# Shaping a minibinder against a RidA family protein

A lone aspartate is the only charged residue in a patch of loops on the target, a RidA family protein from Hyphomicrobiales. A minibinder of 77 residues is modelled against this patch. All structures and outcomes here are computed, and none rests on a binding measurement.

Target sequence: MIRFFNPAGVVEPASLYSHAAATDQPVRWLHVSGQVGLAPNGLLREGFEAQLEQCFENLITTVRSDGMDVSNIVKLVIYVTPPPHEVVGAYREIRDRMMQGHPAAATYVGVTGLASPDLLVEVEAVAAASIAAE

Starting binder sequence: DPDRYILFVPIPPSALSSDSGDEEADRNRAEAIAKERAEEFVRDEYGDDDSLRVSYEFSMVVDSGGGVWVQVNITVR

This is the structural model for those sequences.
């Protein structure tokens, strides 16, 4: 079982994420490459919110393709090109909805650019599932 | 009032042969692939409408895994 927690002595998170994810049990891993706001046909969604929604759709599709789900996501990293303070509200609302309130460990950071200036957001993740004994 | 779309088209490695080391030839081949895909997109969205003016702008993009794409900025007037 993956444990998500906030240690004493560290300021509590200001939104629905955890400071840490840990396990003492054997797990199988899934590392998900950075997802951008492209629909399956290659169409870039218009604007930060639509691109971020598509990022999460792509992430969740990838996770489910390996027999996992949102509850298996242990770490998110979100890169944004708009000023982070300007889009953080949209980020939190979309993340909380798409993650179904699951408090994965998370990093949210502004970057000077992504692969194209029209890409506004990229999401990478790590997922894990416990290996069940017989 | 024009409609604008941004389409990302993946380019197969076989289209990026640098036998002569000619980056211009590779770019031209990649843009031809991307233009064909963009023309399909426009036809799907608008049908065969001879009154439309369509322009394409191409740029090469490399994704985080090193894969090559062409970004096509499509303007429909």
């Amino acid at each position: 079982m993956i444990r998500f927690f906030n240690p004493a002595g560290v300021v509590e998170p200001a939104s629905l994420y955890s400071h840490a994810a840990a396990t003492d049990q054997p797990v199988r891993w899934l590392h998900v490459s950075g997802q951008v706001g492209l629909a399956p046909n290659g169409l870039l969604r218009e604007g930060f919110e639509a691109q971020l929604e598509q990022c999460f759709e792509n992430l969740i599709t990838t996770v489910r393709s390996d027999g996992m789900d949102v509850s298996n996501i242990v770490k998110l990293v979100i890169y944004v090109t708009p000023p982070p303070h300007e889009v953080v509200g949209a980020y939190r609302e979309i993340r909380d909805r798409m993650m179904q309130g699951h408090p994965a460990a998370a990093t949210y950071v502004g970057v000077t650019g992504l692969a194209s200036p029209d890409l506004l957001v990229e999401v990478e993740a790590v997922a894990a599932a416990s290996i069940a004994a017989e | 009032d024009p409609d604008r779309y941004i389409l990302f088209v993946p380019i197969p490695p076989s289209a990026l042969s640098s036998d002569s080391g000619d980056e211009e030839a590779d770019r031209n081949r990649a843009e031809a692939i991307a233009k064909e895909r963009a023309e399909e997109f426009v036809r799907d969205e608008y049908g065969d409408d001879d009154s439309l003016r369509v322009s394409y702008e191409f740029s090469m993009v490399v994704d985080s895994g090193g894969g090559v794409w062409v970004q096509v900025n499509i303007t429909v007037r």

Mutations are always in the binder. Each variant is built on the best design so far, called the reference, and is compared with it.

## 1. Positions 59 and 63

Ser59 and Asp63, on the binder's second strand, make no lasting target contact. What happens with arginine in place of Ser59 and phenylalanine in place of Asp63?

Prediction: The variant is superior by the score and becomes the reference. Arg59 rests on target Pro117, and Phe63 meets target Val36, Ala115 and Leu119. Covering nonpolar surface probably helps, though this comparison cannot divide the credit.

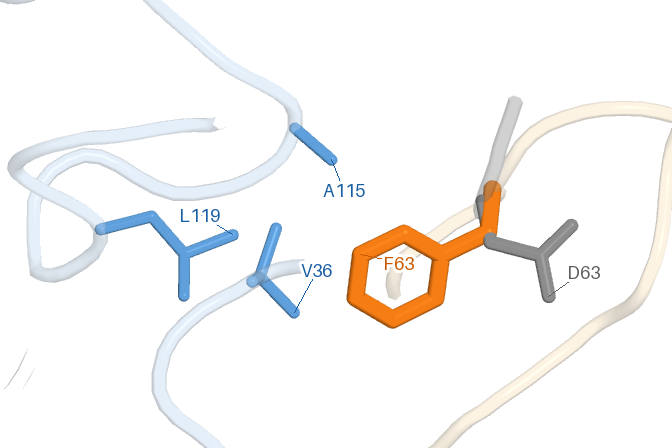
Phenylalanine (orange) in place of Asp63 (gray), with target Val36, Ala115 and Leu119 (blue). In every panel, a dashed line is a polar contact in that particular model; the discussion ignores those that don't recur across predictions.

## 2. Positions 6 and 61

Ile6, on the first strand, shares a backbone hydrogen bond with target Leu44 and touches both it and target Asp118. Val61, on the second, touches target Ala115. How do phenylalanine in place of Ile6 and isoleucine in place of Val61 fare?

Prediction: Together they are expected to impair binding. Phe6 keeps the same partners, and Ile61 adds target Ser116. One or both positions may lack room for extra bulk.

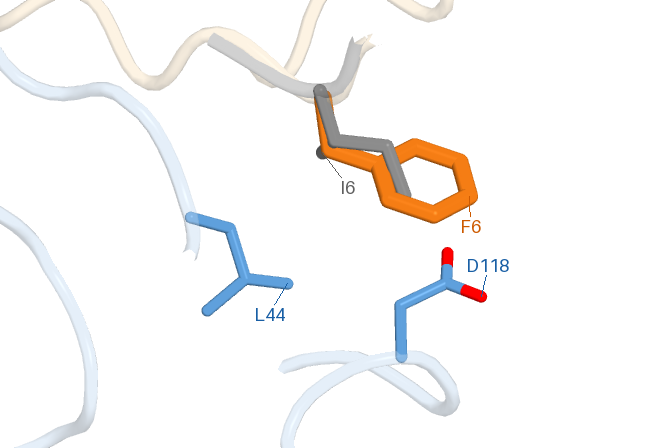
Phenylalanine in place of Ile6, with target Leu44 and Asp118.

## 3. Position 7

Leu7, on the first strand, lies against target Gly42. What does histidine in place of Leu7 do?

Prediction: It is inferior by the score. His7 still touches Gly42 and adds a hydrogen bond to the backbone of target Asn41. That bond may not repay the cost of taking a polar ring out of water.

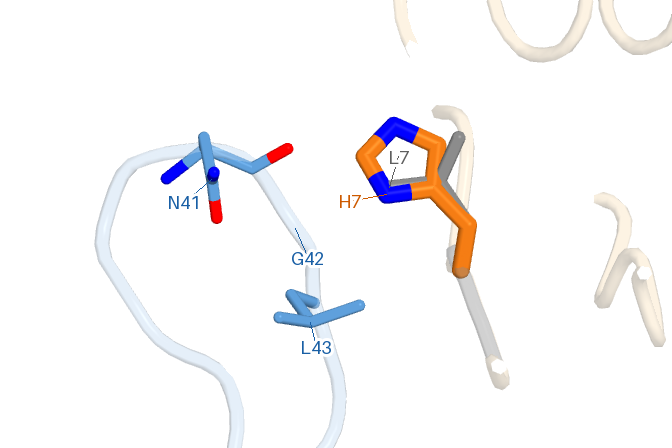
Histidine in place of Leu7, with target Asn41, Gly42 and Leu43.

## 4. Position 41

The binder's Phe41, on its second helix, leans on target Leu43. What follows from isoleucine in place of Phe41?

Prediction: The mutation is predicted to improve binding and is carried forward. Ile41 touches target Asn41 and Leu43, and binder Leu7 now reaches Leu43 too. The smaller side chain seems to let helix and strand settle around this target loop.

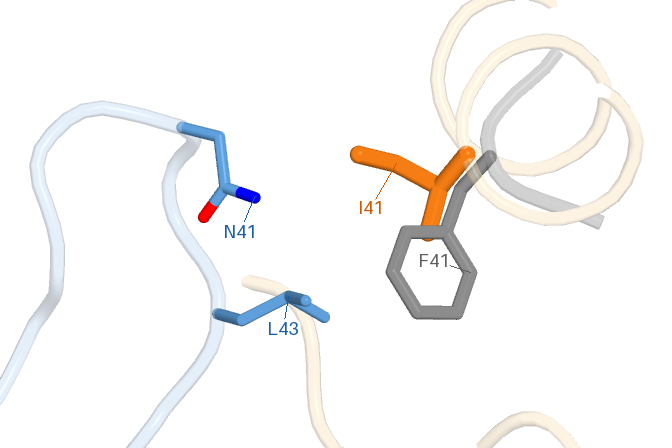
Isoleucine in place of Phe41, with target Asn41 and Leu43.

## 5. Position 5

In the reference, Tyr5 on the first strand only grazes target Leu43. Does glutamate in place of Tyr5 change anything?

Prediction: The two are about level by the score, so tyrosine stays. Glu5 lies against Leu43, but this contact apparently counts for little.

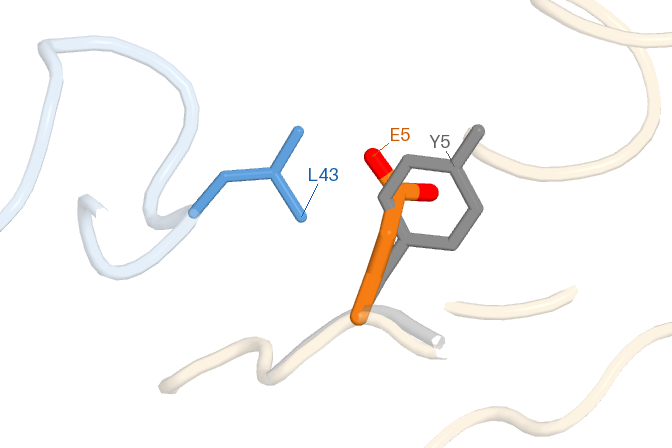
Glutamate in place of Tyr5, with target Leu43.

## 6. Position 8

Phe8, on the first strand, sits among target Leu38, Leu44, Ser116 and Leu119, and its backbone hydrogen-bonds to that of target Gly42. What about valine in place of Phe8?

Prediction: Valine is predicted to impair binding. The backbone bond survives, but of the four other partners only Leu38 remains. Valine is nonpolar, yet probably too short to bridge the two target loops.

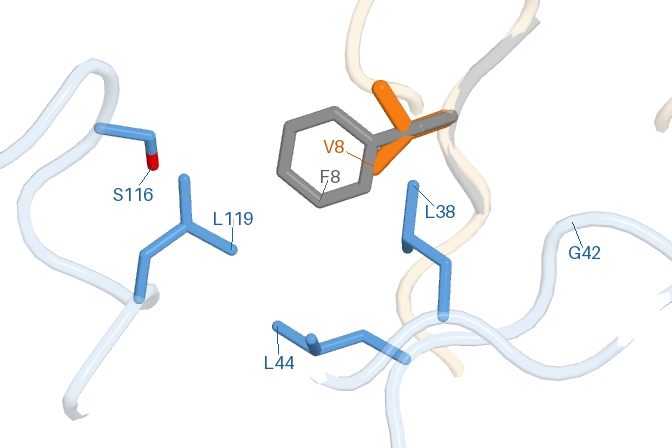
Valine in place of Phe8, with target Leu38, Gly42, Leu44, Ser116 and Leu119.

## 7. Position 71

Gln71, on the third strand, hydrogen-bonds to target Ser116 and Asp118. How does aspartate in place of Gln71 compare?

Prediction: It is far inferior by the score. Asp71 keeps the bond to Ser116 but brings a negative charge close to Asp118, so repulsion is the likely cause. Elsewhere, binder Ile41 loses target Asn41, and binder Phe63 loses target Val36.

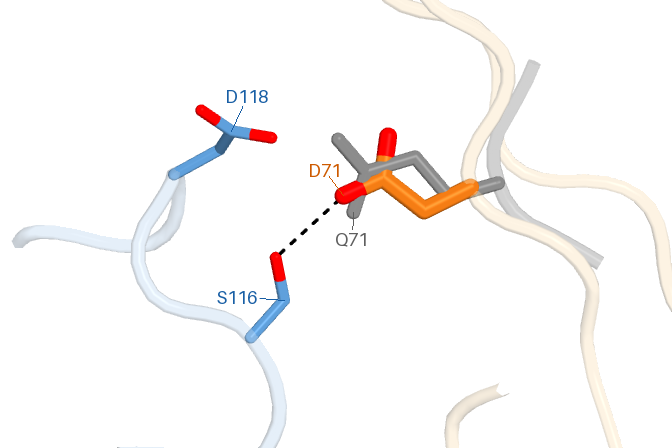
Aspartate in place of Gln71, with target Ser116 and Asp118.

## 8. Position 71

The reference still has glutamine bonded to target Ser116 and Asp118. What comes of leucine in place of Gln71?

Prediction: Modelled binding is impaired. Leu71 only brushes those residues, and binder Arg59 loses target Pro117. Leucine's side chain cannot hydrogen-bond, which suggests that this spot needs a polar partner as well as freedom from repulsion.

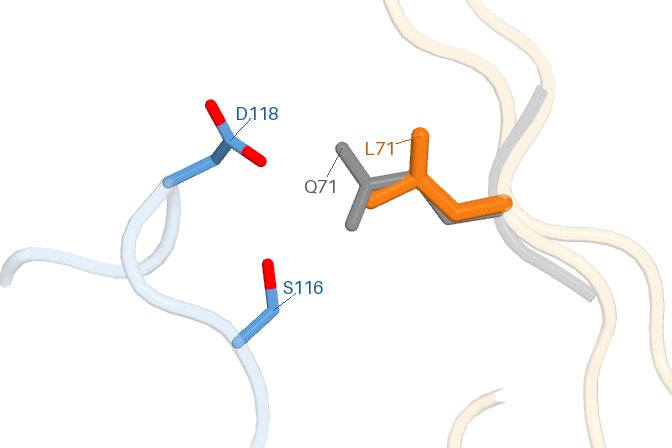
Leucine in place of Gln71, with target Ser116 and Asp118.

## 9. Position 7

Leu7 now touches both Gly42 and Leu43 of the target. What is the effect of methionine in place of Leu7?

Prediction: By the score, the variant is inferior. Met7 keeps both contacts, but binder Arg37 loses its hydrogen bond to the backbone of target Asn41. Leucine's compact, branched shape may suit this space better than a longer, flexible chain.

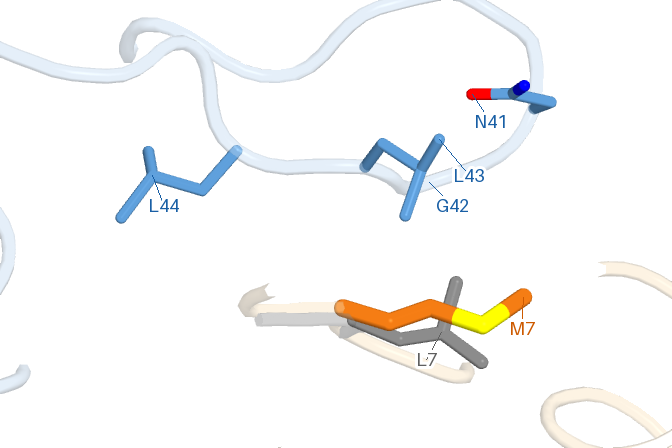
Methionine in place of Leu7, with target Asn41, Gly42, Leu43 and Leu44.

## 10. Positions 8 and 63

Phe8 nestles against target Leu38, Leu44, Ser116 and Leu119, while Phe63 covers target Val36, Ala115 and Leu119. What happens with tyrosine in place of Phe8 and methionine in place of Phe63?

Prediction: The pair is predicted to impair binding. Tyr8 gains a hydrogen bond to Ser116 but loses Leu119, and Met63 retains only Leu119. Binder Trp69 picks up target Leu38, while binder Arg59 leaves target Pro117. Reduced nonpolar contact at either mutated position could be responsible.

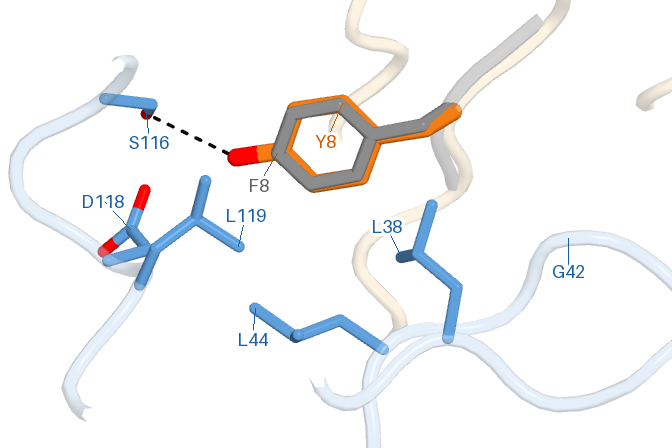
Tyrosine in place of Phe8, with target residues including Leu38, Leu44, Ser116 and Leu119.

## 11. Position 2

Pro2 lies in a binder loop and has no persistent target contact. How does alanine in place of Pro2 fare?

Prediction: Computed binding is essentially unchanged, and proline is retained. Ala2 finds no stable partner either, which probably explains the indifference.

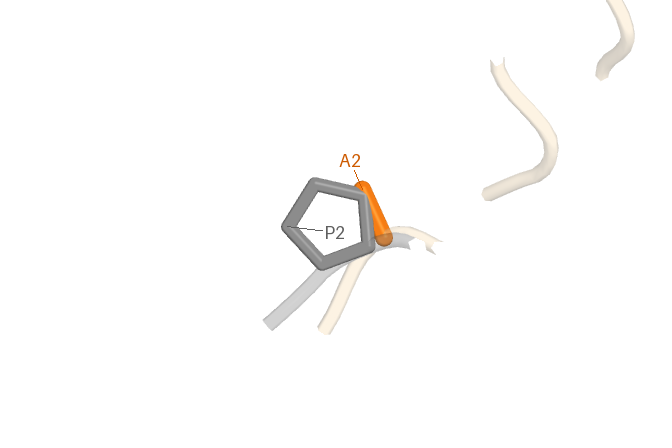
Alanine in place of Pro2, with no target residue near enough to draw.

## 12. Position 20

Ser20, also in a loop, has no regular partner on the target. What does aspartate in place of Ser20 do?

Prediction: The variant roughly ties with the reference and is not adopted. Asp20 makes no lasting contact, so its charge is presumably too distant to matter.

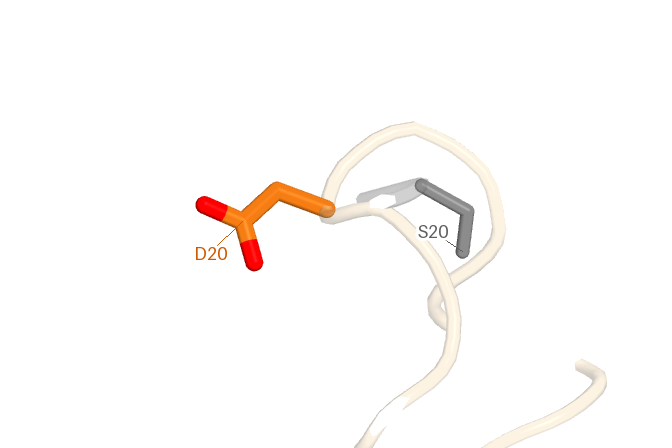
Aspartate in place of Ser20, with the old binder laid onto the new pose and no target residue near enough to draw.

## 13. Position 63

Phe63 lies across target Val36, Ala115 and Leu119. What follows from aspartate in place of Phe63, which restores the starting residue?

Prediction: The reversal is inferior by the score. Asp63 holds none of those contacts. Because Arg59 is still present, this comparison shows that Phe63 contributes in its own right, most likely by covering a nonpolar patch.

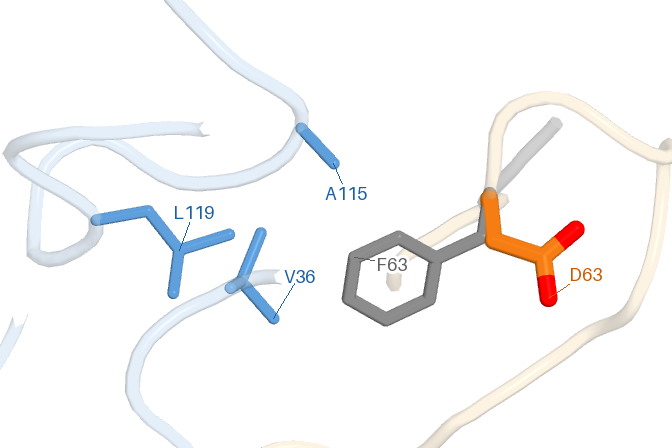
Aspartate in place of Phe63, with target Val36, Ala115 and Leu119.

## 14. Position 62

Val62, on the second strand, makes only glancing contact with target Ala115. What about lysine in place of Val62?

Prediction: Lysine is predicted to improve binding and joins the reference. Its contact with Ala115 is just as marginal, so the contacts do not explain the gain.

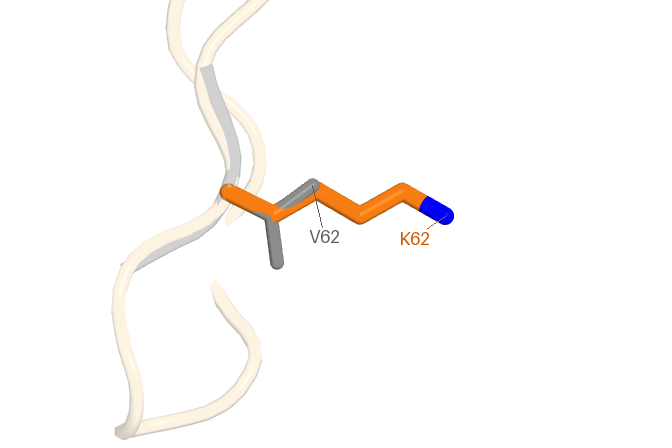
Lysine in place of Val62, with no target residue near enough to draw.

## 15. Positions 7 and 37

Leu7 touches target Gly42 and Leu43, and Arg37, on the second helix, hydrogen-bonds to the backbone of target Asn41. How do asparagine in place of Leu7 and serine in place of Arg37 compare?

Prediction: This variant is far inferior by the score. Asn7 trades its packing for a hydrogen bond to the Gly42 backbone, and Ser37 has no lasting target contact. Both mutations may loosen the hold on this loop, in unknown shares.

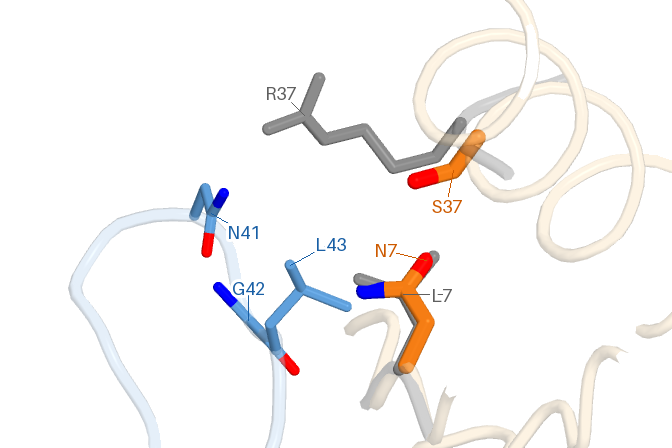
Asparagine in place of Leu7 and serine in place of Arg37, with target Asn41, Gly42 and Leu43.

## 16. Position 8

The Phe8 ring spans target Leu38, Leu44, Ser116 and Leu119. What comes of serine in place of Phe8?

Prediction: It is predicted to impair binding severely. The binder can no longer be placed reliably, so no new contacts can be described. Serine probably does more harm than valine because it is polar as well as small.

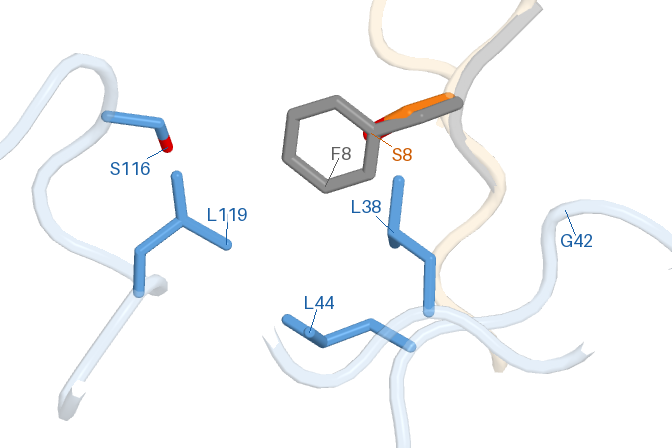
Serine in place of Phe8, laid onto the earlier design's pose, with target Leu38, Gly42, Leu44, Ser116 and Leu119.

## 17. Position 61

Val61 rests against target Ala115. What is the effect of histidine in place of Val61?

Prediction: By the score, histidine is far inferior. It hydrogen-bonds to the Ala115 backbone and touches target Ser116, while binder Arg59 exchanges target Pro117 for a salt bridge with target Asp118. These contacts do not readily explain the loss, though a bulky polar ring may crowd a spot suited to valine.

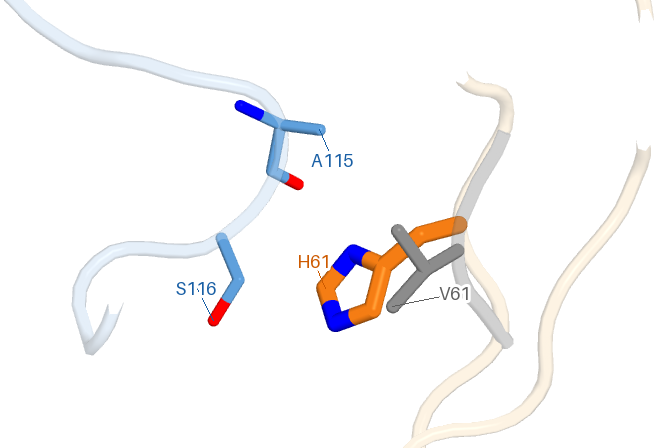
Histidine in place of Val61, with target Ala115 and Ser116.

## 18. Positions 6 and 7

Ile6 contacts target Leu44 and Asp118, and Leu7 contacts target Gly42 and Leu43. What happens with aspartate in place of Ile6 and tyrosine in place of Leu7?

Prediction: Modelled binding is greatly impaired, and no trustworthy arrangement of the complex emerges. Asp6 might repel Asp118, and Tyr7 might be too large, but their effects cannot be separated.

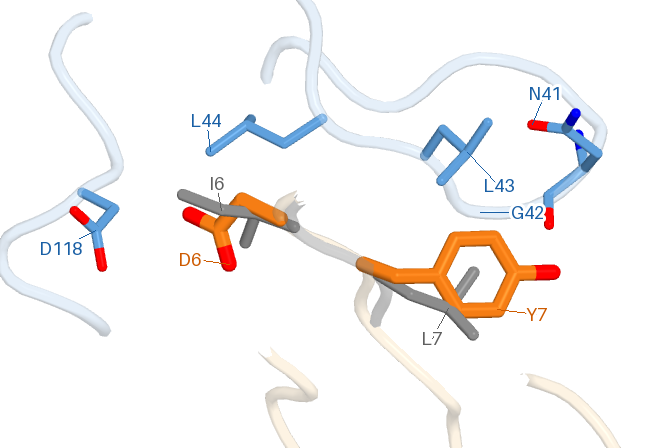
Aspartate in place of Ile6 and tyrosine in place of Leu7, laid onto the earlier design's pose, with target Asn41 through Leu44 and Asp118.

## 19. Positions 6 and 41

Ile6 lies against target Leu44 and Asp118, and Ile41 against target Asn41 and Leu43. How do tyrosine in place of Ile6 and glutamate in place of Ile41 fare?

Prediction: The combination is far inferior by the score, and the binder's placement becomes uncertain. Extra bulk at position 6, a charge beside Leu43, or both could be the cause.

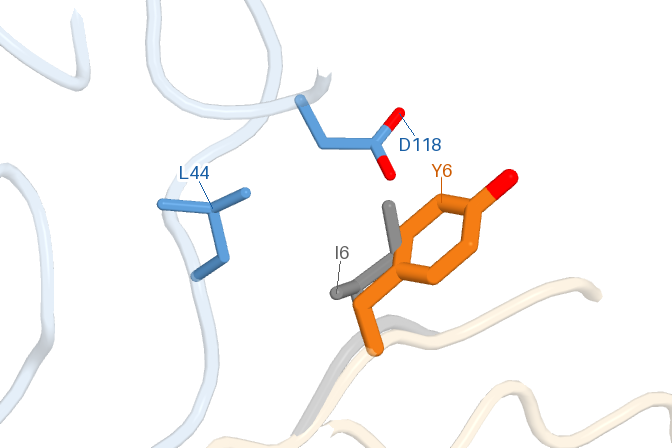
Tyrosine in place of Ile6, laid onto the earlier design's pose, with target Leu44 and Asp118.

## The final design and what the target favors

The best design is variant 14, which carries Ile41, Arg59, Lys62 and Phe63. It is far superior to the start by the score, and its interface is predicted with confidence.

Final binder sequence: DPDRYILFVPIPPSALSSDSGDEEADRNRAEAIAKERAEEIVRDEYGDDDSLRVSYEFRMVKFSGGGVWVQVNITVR

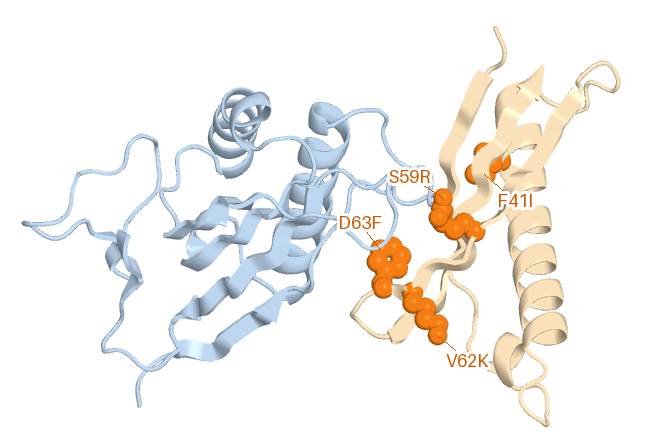
The final complex, with the target pale blue, the binder pale orange and the side chains that differ from the start as orange spheres.

The predictions favor a first strand whose backbone pairs with target Gly42 and Leu44, carrying branched nonpolar side chains at binder positions 6 and 7 and phenylalanine at 8 to bridge the two target loops. On the second helix, they prefer isoleucine to phenylalanine at 41, beside target Leu43. Binder Arg37 bonds to the target backbone nearby, although it is never mutated alone.

On the second strand, they favor a small valine at 61 and phenylalanine at 63, over target Val36, Ala115 and Leu119. Lysine at 62 helps for no evident reason, and the separate worth of Arg59 is untested. At 71 they favor neutral, polar glutamine, which can bond to both Ser116 and Asp118 of the target.

They argue against a negative charge near target Asp118, a small side chain at binder position 8, and probably extra bulk at 6 or 61. They also disfavor trading well-fitted nonpolar side chains for polar ones: every variant that adds a hydrogen bond at binder position 7, 8 or 61 is inferior by the score.